# Designing an antibody against a glutaredoxin domain

The target is a glutaredoxin domain-containing protein, and the binder is an antibody Fv.

Target sequence: MKTLKNVVIYTKDHCPFCARVKNYLTSEKVDFKQIRVDDDPKTYLELKERTNLQTVPQVFVDGEFIGSATDFFSWIDG

Starting design: VH: EVQLQQSGPELVKPGASVKISCKASGYTFTKYFMNWVKQSHGKNLEWIGLIRPKKGSTRYNQKFKGKATLTVDKSSRTAYMELLSLTSEDSAVYYCARENLGHGSLAVWGAGTTVTVSS VL: DIQMTQTTSSLSASLGDRVTISCRASQDIREVLHWYQQKPDGTVNLLIFYADFLQSGVPSRFSGSGSGTDYSLTISNLEQEDIATYFCQQAYSSPLTFGGGTKLEIK

Co-folded model of the target and the binder:
């Protein structure tokens, strides 16, 4: 079972994959920090450069980059 | 188990250059960005820049463009920083530090390499 | 560039005390703020990331708080091993920038 500690997720409004991750975390009663990139293109550009992932959500667990929503749920199941 | 082993101290003349190394172990080298930090007079910390080992792409603090050059050798899992045209202001301790990917927290630090520039 | 200010450059406290170290950013950094401990021998440890997440392996007597421009690190039940200089660092915007440090001494 994966430990869901210190979760940070980068998101946008109107993002179904973002909602899926947030809903999962809420249902598991996991506290998380959300960083919205909708009105912050500088932060989003720097994030994409650091992770080489061009979309949201981008999920971090306990200081480790997990990836997209797909990567997160694969990581959870693994 | 994650470790960053830095090369030993350097005593150099003004105008010379120096290349210091940071060998990584205990993790997948290409997965994480390597950062370099300068510490002057035992207190002030300044971010020099970072390199993504997978592609070798870099990002520099504008202050250090032309002074520092960051490279990696993936086969030896080693990051390098070369400092050019040394002056006494370059005398400092230089750290390599691996960030947790994508959020700029420097989770693992090397022990530092002291560079002393003397005439 | 975002300036990080630690107005207290040194602090003296007694074993068992609770101390608070402050850090101010020149603009809103949206809690993308990290804390480091540098021991006298030069060893640097990440303590807190994203303002209040405790790094794995760090004692729970360390905690972080704050938002916007104002952040703090709290050490409860101060121990001898906590003699160090403490730095804040923002990662909201490039270049990454550090506070000037707060040196903690045990009297």

The site spans strands carrying Val8, Tyr10, Lys33, Ile35 and Phe60, a helix carrying Glu46, Glu49 and Arg50, and nearby loops. Antibody residues take the prefix H: (heavy) or L: (light) and are numbered sequentially along each chain; unprefixed residues are the target's. All structures and effects here are computed by a prediction model, and real binding may differ.

## 1. H:Gly102 and L:Val32

With leucine in place of H:Gly102 and arginine in place of L:Val32, predicted binding improves. The glycine, in CDR-H3, only grazes the target, whereas leucine packs against Val8, Tyr10, Phe60 and Gly63. The arginine, in CDR-L1, rests on Ile35, which valine hardly reaches. Covering nonpolar surface plausibly helps, though neither edit is tested alone. Both enter the running best.

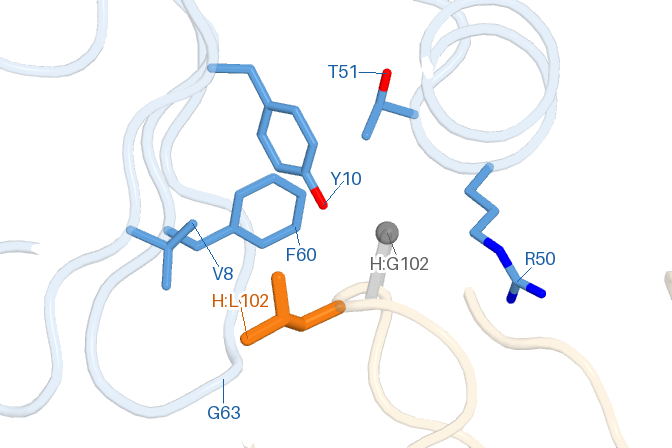
Leucine in place of H:Gly102 near Val8, Tyr10 and Phe60, with the old side chain gray, the new orange and target residues blue. The close-ups each come from a single predicted structure, whose polar contacts are dashed; some don't hold up in repeat predictions, and the text doesn't count them.

## 2. H:Phe33 and L:Phe53

On this prediction, glutamate in place of H:Phe33 and glutamine in place of L:Phe53 would make binding far weaker. The first ring lies against Arg50, the second across Asn6, Val7, Val8 and Lys33. Polar replacements may lose that packing, but the model cannot place this variant reliably.

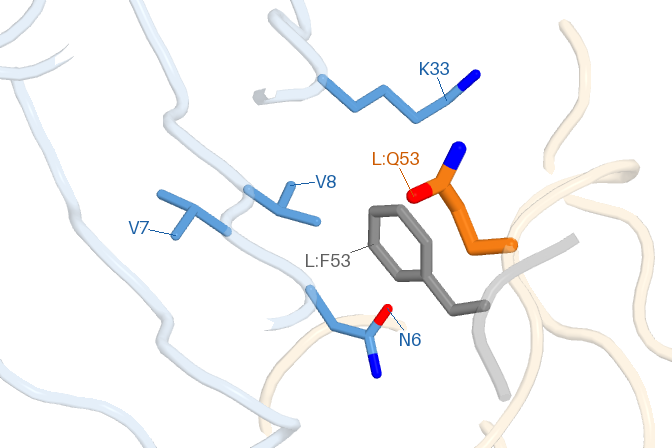
Glutamine in place of L:Phe53, with Asn6, Val7, Val8 and Lys33.

## 3. H:Arg59, H:Leu102 and L:Ser56

In the variant with leucine in place of H:Arg59, proline in place of H:Leu102 and aspartate in place of L:Ser56, modelled recognition is much poorer, and the pose uncertain. Each edit is suspect: leucine cannot keep arginine's salt bridges to Glu46 and Glu49, proline constrains the loop, and aspartate puts negative charge where serine hydrogen-bonds to Asp62.

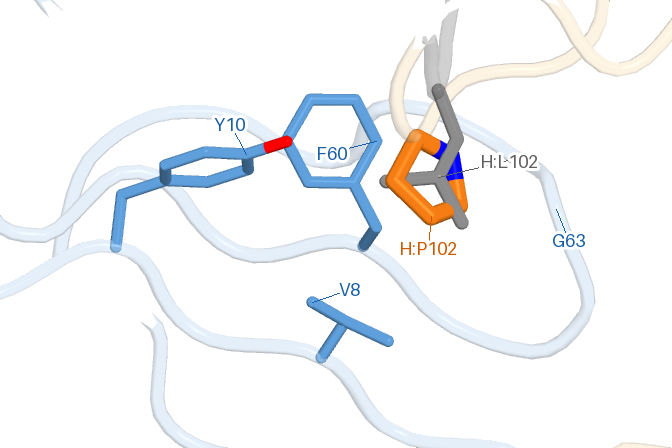
Proline in place of H:Leu102, with Val8, Tyr10, Phe60 and Gly63.

## 4. L:Glu31

With tyrosine in place of L:Glu31, predicted binding holds steady. A salt bridge to Lys33 gives way to a glancing contact, so the bridge seems dispensable, perhaps because L:Asp52 also pairs with that lysine. The running best keeps glutamate.

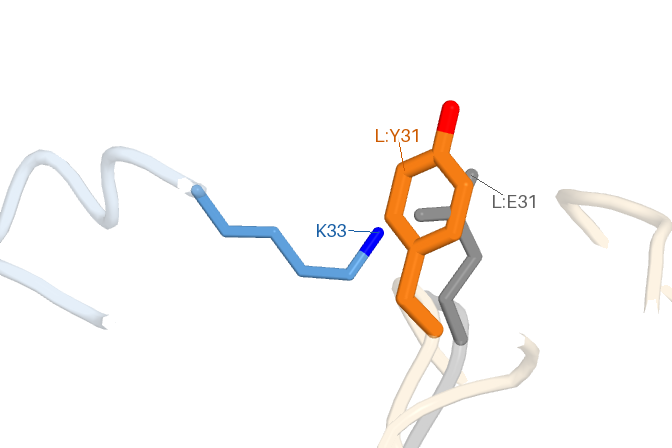
Tyrosine in place of L:Glu31, with Lys33.

## 5. L:Arg32, L:Phe49 and L:Phe53

Tyrosine in place of L:Arg32, tyrosine in place of L:Phe49 and histidine in place of L:Phe53 are predicted to make binding far weaker. No trustworthy pose emerges. The original residues pack on Ile35 and around Asn6, and making both phenylalanines more polar may disturb that fit.

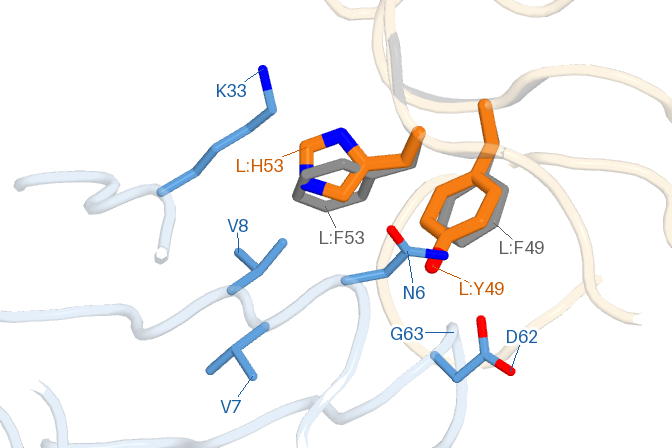
Histidine in place of L:Phe53 and tyrosine in place of L:Phe49, overlaid on the earlier pose near Asn6, Val8, Lys33 and Asp62.

## 6. H:His103

In the variant with glutamate in place of H:His103, modelled recognition is better. Histidine leans on Arg50; glutamate instead packs against Tyr10 and hydrogen-bonds to it. A carboxylate accepts hydrogen bonds well and probably suits the positive charge nearby. H:Asn100 loses its packing on Gly63, but the edit joins the running best.

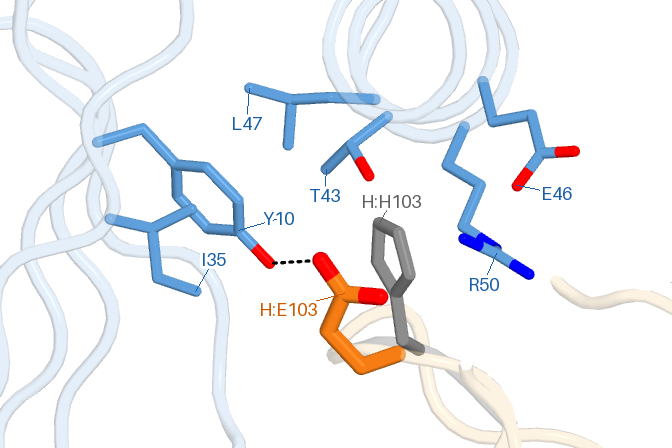
Glutamate in place of H:His103, with Tyr10, Glu46 and Arg50.

## 7. L:Arg32

With aspartate in place of L:Arg32, predicted binding weakens sharply, leaving no dependable pose. In the running best, arginine only brushes Ile35, Asp40 and Thr43, so lost contacts explain little. Repulsion from Asp40 is a likelier cause.

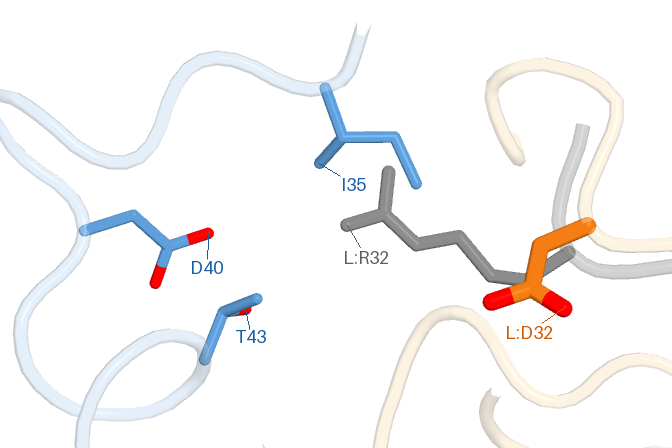
Aspartate in place of L:Arg32, with Ile35, Asp40 and Thr43.

## 8. L:Tyr50

On this prediction, leucine in place of L:Tyr50 would make binding stronger. Tyrosine, in CDR-L2, packs on Lys33 and Ile35, while leucine keeps only Lys33. The contacts do not account for the gain, although a smaller side chain might relieve crowding. Leucine is carried forward.

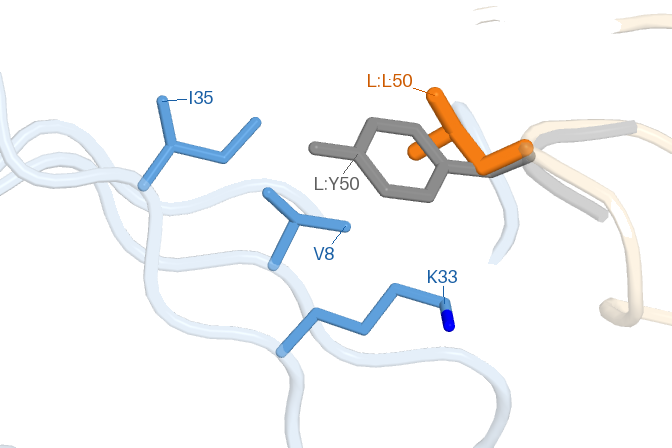
Leucine in place of L:Tyr50, with Val8, Lys33 and Ile35.

## 9. H:Leu102, L:Asp52 and L:Tyr92

In the variant with glutamate in place of H:Leu102, serine in place of L:Asp52 and valine in place of L:Tyr92, modelled recognition is much poorer. The edits touch the nonpolar patch, a salt bridge to Lys33 and a backbone hydrogen bond with Lys42, respectively. The pose is unresolved, and the causes cannot be separated here.

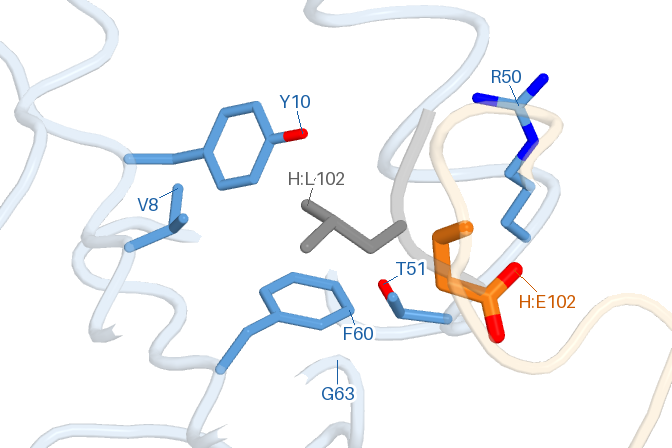
Glutamate in place of H:Leu102, overlaid on the earlier pose near Val8, Tyr10 and Phe60.

## 10. H:Leu102

With glutamate in place of H:Leu102 alone, predicted binding weakens greatly, again without a credible pose. This edit could by itself explain the previous result. Leucine sits against Val8, Tyr10 and Phe60, where a carboxylate would presumably shed water with little compensation.

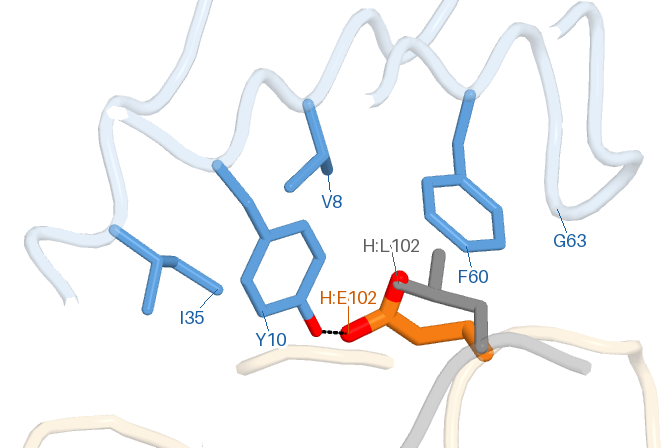
Glutamate in place of H:Leu102, with Val8, Tyr10, Ile35 and Phe60.

## 11. H:Tyr32, H:Glu99 and H:Asn100

Phenylalanine in place of H:Tyr32, glycine in place of H:Glu99 and serine in place of H:Asn100 are predicted to make binding stronger. Tyrosine's hydrogen bond to Glu64 and glutamate's salt bridge to Arg50 disappear, and position 100 trades a faint contact with Gly63 for one with Arg50. However, H:Glu103 now pairs with Arg50, and H:Leu101 gains a backbone hydrogen bond with it. Smaller residues may let CDR-H3 settle better, though no single edit can be credited. All three join the running best.

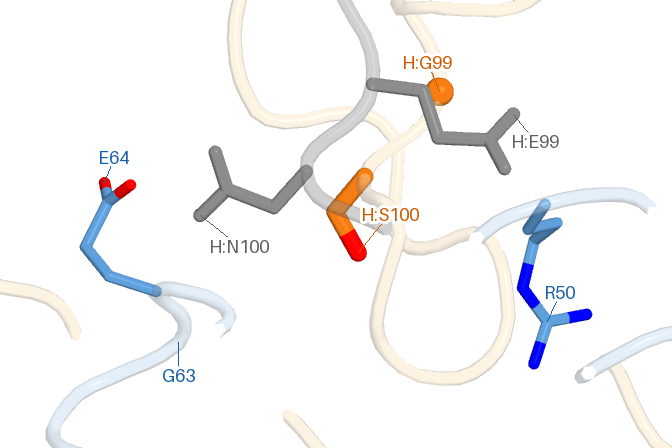
Serine in place of H:Asn100 and glycine in place of H:Glu99, with Arg50, Gly63 and Glu64.

## 12. H:Leu106

In the variant with phenylalanine in place of H:Leu106, modelled recognition is intact. Neither residue makes lasting contact with the target, and new packing of H:Phe33 on Glu49 brings no evident benefit. Leucine stays.

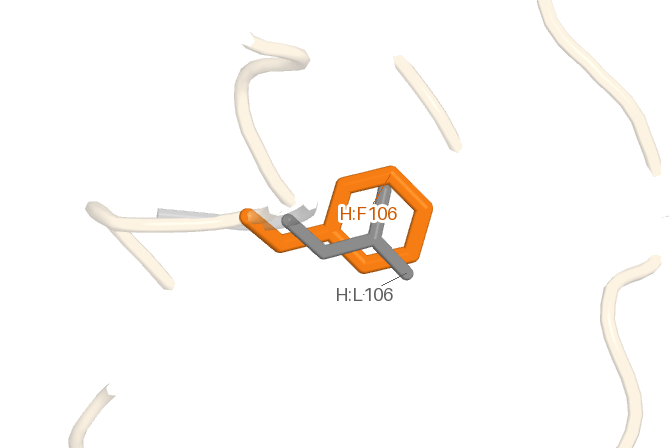
Phenylalanine in place of H:Leu106, with no target residue close enough to draw.

## 13. H:Leu101, L:Arg30 and L:Phe49

With asparagine in place of H:Leu101, threonine in place of L:Arg30 and lysine in place of L:Phe49, predicted binding weakens severely. The leucine packs on Arg50, Phe60 and Phe65, the arginine pairs with Asp40, and the phenylalanine covers Asn6 and Gly63. Any of these losses could matter, and the variant's placement is unreliable.

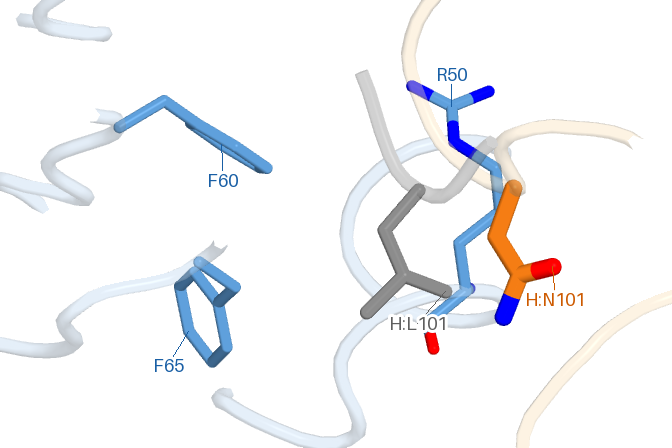
Asparagine in place of H:Leu101, overlaid on the earlier pose with Arg50, Phe60 and Phe65.

## 14. L:Ala91

On this prediction, aspartate in place of L:Ala91 would make binding weaker. Neither residue steadily touches the target, so the effect looks indirect. In CDR-H3, H:Leu102 gains backbone hydrogen bonds with Tyr10 and Arg50, but H:Leu101 leaves Phe60 and H:Glu103 leaves Tyr10. The added charge may unsettle that loop.

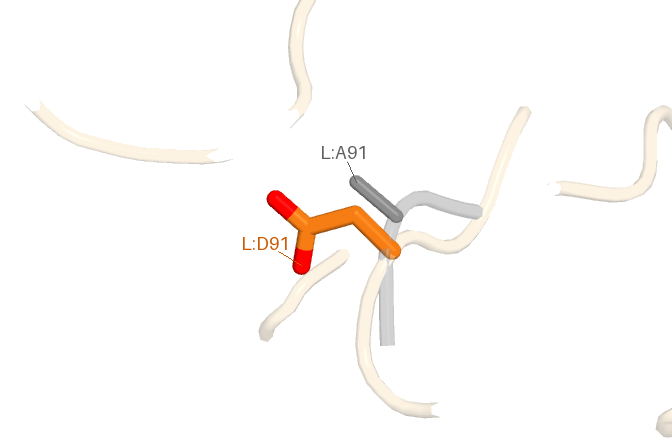
Aspartate in place of L:Ala91, with no target residue within drawing range.

## 15. H:Leu101, L:Arg32 and L:Leu50

In the variant with asparagine in place of H:Leu101, tyrosine in place of L:Arg32 and asparagine in place of L:Leu50, modelled recognition is far poorer and the pose doubtful. Two leucines that pack on the target turn polar. By now L:Arg32 also packs on Ile35, pairs with Asp40 and hydrogen-bonds to Thr43, a combination tyrosine cannot reproduce. The blame may be shared.

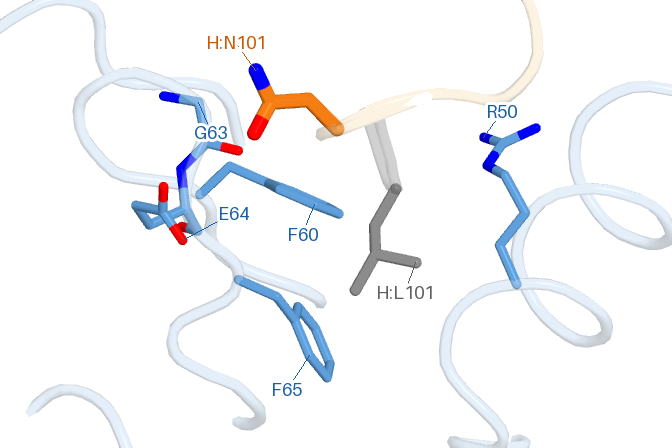
Asparagine in place of H:Leu101, overlaid on the earlier pose near Arg50, Phe60 and Phe65.

## 16. L:Phe53

With tryptophan in place of L:Phe53, predicted binding weakens greatly. The larger ring keeps Lys33 but leaves Asn6, Val7 and Val8 for Asp31 and Phe32, and the antibody shifts. H:Lys31 gains a salt bridge to Glu64, while H:Arg59 loses Glu49, H:Leu102 loses Val8 and H:Glu103 loses its hydrogen bond to Tyr10. Tryptophan seems too bulky for phenylalanine's seat.

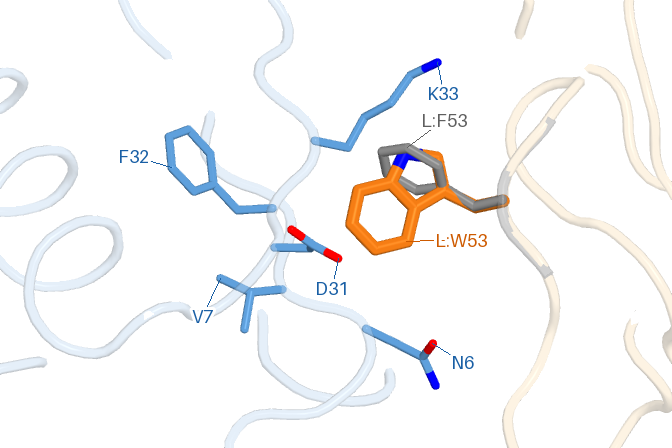
Tryptophan in place of L:Phe53, with the old binder overlaid on the new pose near Asn6, Val7, Asp31, Phe32 and Lys33.

## 17. L:Arg32, L:Asp52 and L:Tyr92

Lysine in place of L:Arg32, tyrosine in place of L:Asp52 and phenylalanine in place of L:Tyr92 are predicted to make binding far weaker, with no clear pose. Lysine keeps the charge but offers fewer hydrogen bonds, and tyrosine cannot form a salt bridge to Lys33. Phenylalanine could in principle keep the backbone bond with Lys42, making the other two edits likelier causes.

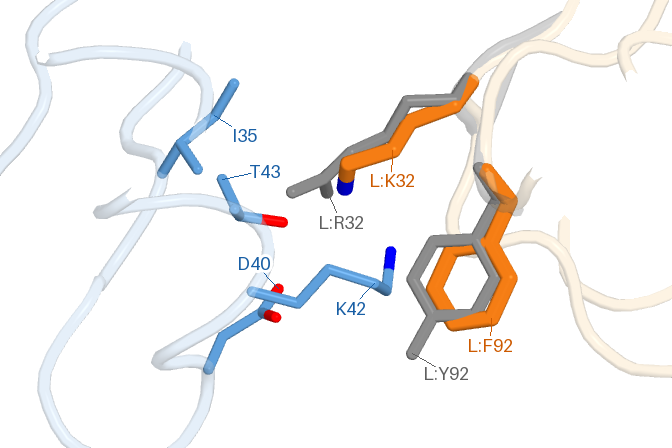
Lysine in place of L:Arg32 and phenylalanine in place of L:Tyr92, overlaid on the earlier pose with Ile35, Asp40, Lys42 and Thr43.

## 18. H:Phe33 and H:Leu101

In the variant with glycine in place of H:Phe33 and valine in place of H:Leu101, modelled recognition is much poorer. Valine keeps the backbone hydrogen bond with Arg50 and still meets Phe60 and Phe65, but neither new residue packs on Arg50. L:Phe49 also loses Gly63. This suggests that Arg50 needs nonpolar cover as well as a charge partner.

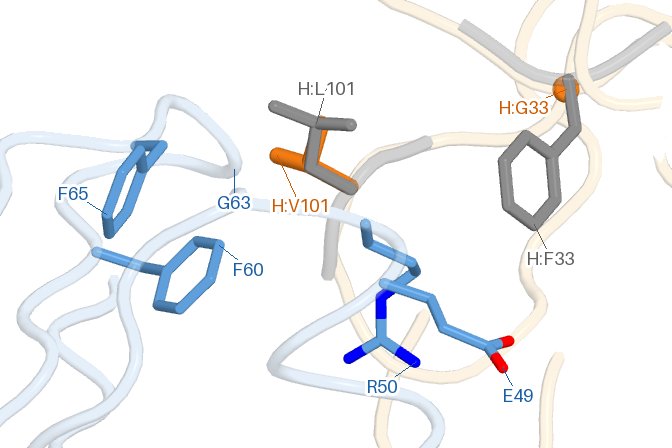
Valine in place of H:Leu101 and glycine in place of H:Phe33, with Arg50, Phe60 and Phe65.

## What this target wants

The best design is variant 11, predicted to bind far better than the start, with a confidently modelled interface. Its new residues are H:Phe32, H:Gly99, H:Ser100, H:Leu102, H:Glu103, L:Arg32 and L:Leu50.

Final design: VH: EVQLQQSGPELVKPGASVKISCKASGYTFTKFFMNWVKQSHGKNLEWIGLIRPKKGSTRYNQKFKGKATLTVDKSSRTAYMELLSLTSEDSAVYYCARGSLLEGSLAVWGAGTTVTVSS VL: DIQMTQTTSSLSASLGDRVTISCRASQDIRERLHWYQQKPDGTVNLLIFLADFLQSGVPSRFSGSGSGTDYSLTISNLEQEDIATYFCQQAYSSPLTFGGGTKLEIK

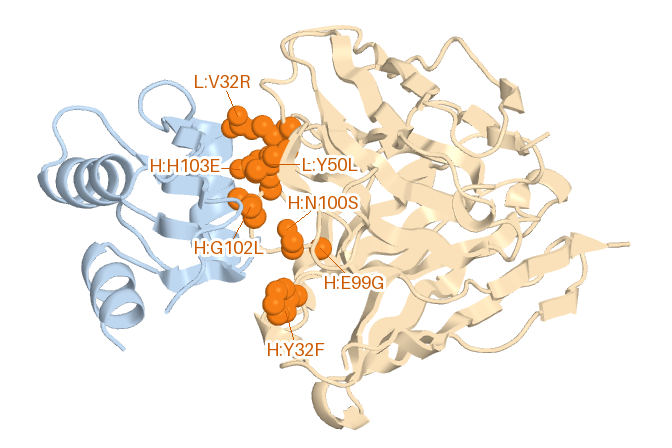
The final complex, with the target pale blue, the binder pale orange and side chains that differ from the start as orange spheres.

The predictions favor a nonpolar centre, with H:Leu101 and H:Leu102 covering Val8, Tyr10, Phe60 and Phe65. Beside it, they favor a carboxylate at H:103 for Tyr10 and Arg50, and packing on Arg50 from H:Phe33 and H:Leu101. In the light chain, phenylalanine suits L:53, and leucine outperforms tyrosine at L:50.

Around this centre, the best model matches charges: H:Arg59 with Glu46 and Glu49, L:Arg30 and L:Arg32 with Asp40, and L:Asp52 with Lys33. Most of these pairs are tested only alongside other edits, so their individual worth is uncertain.

The predictions argue against negative charge at H:102, L:32 or L:91, tryptophan at L:53, and trimming both side chains that pack on Arg50.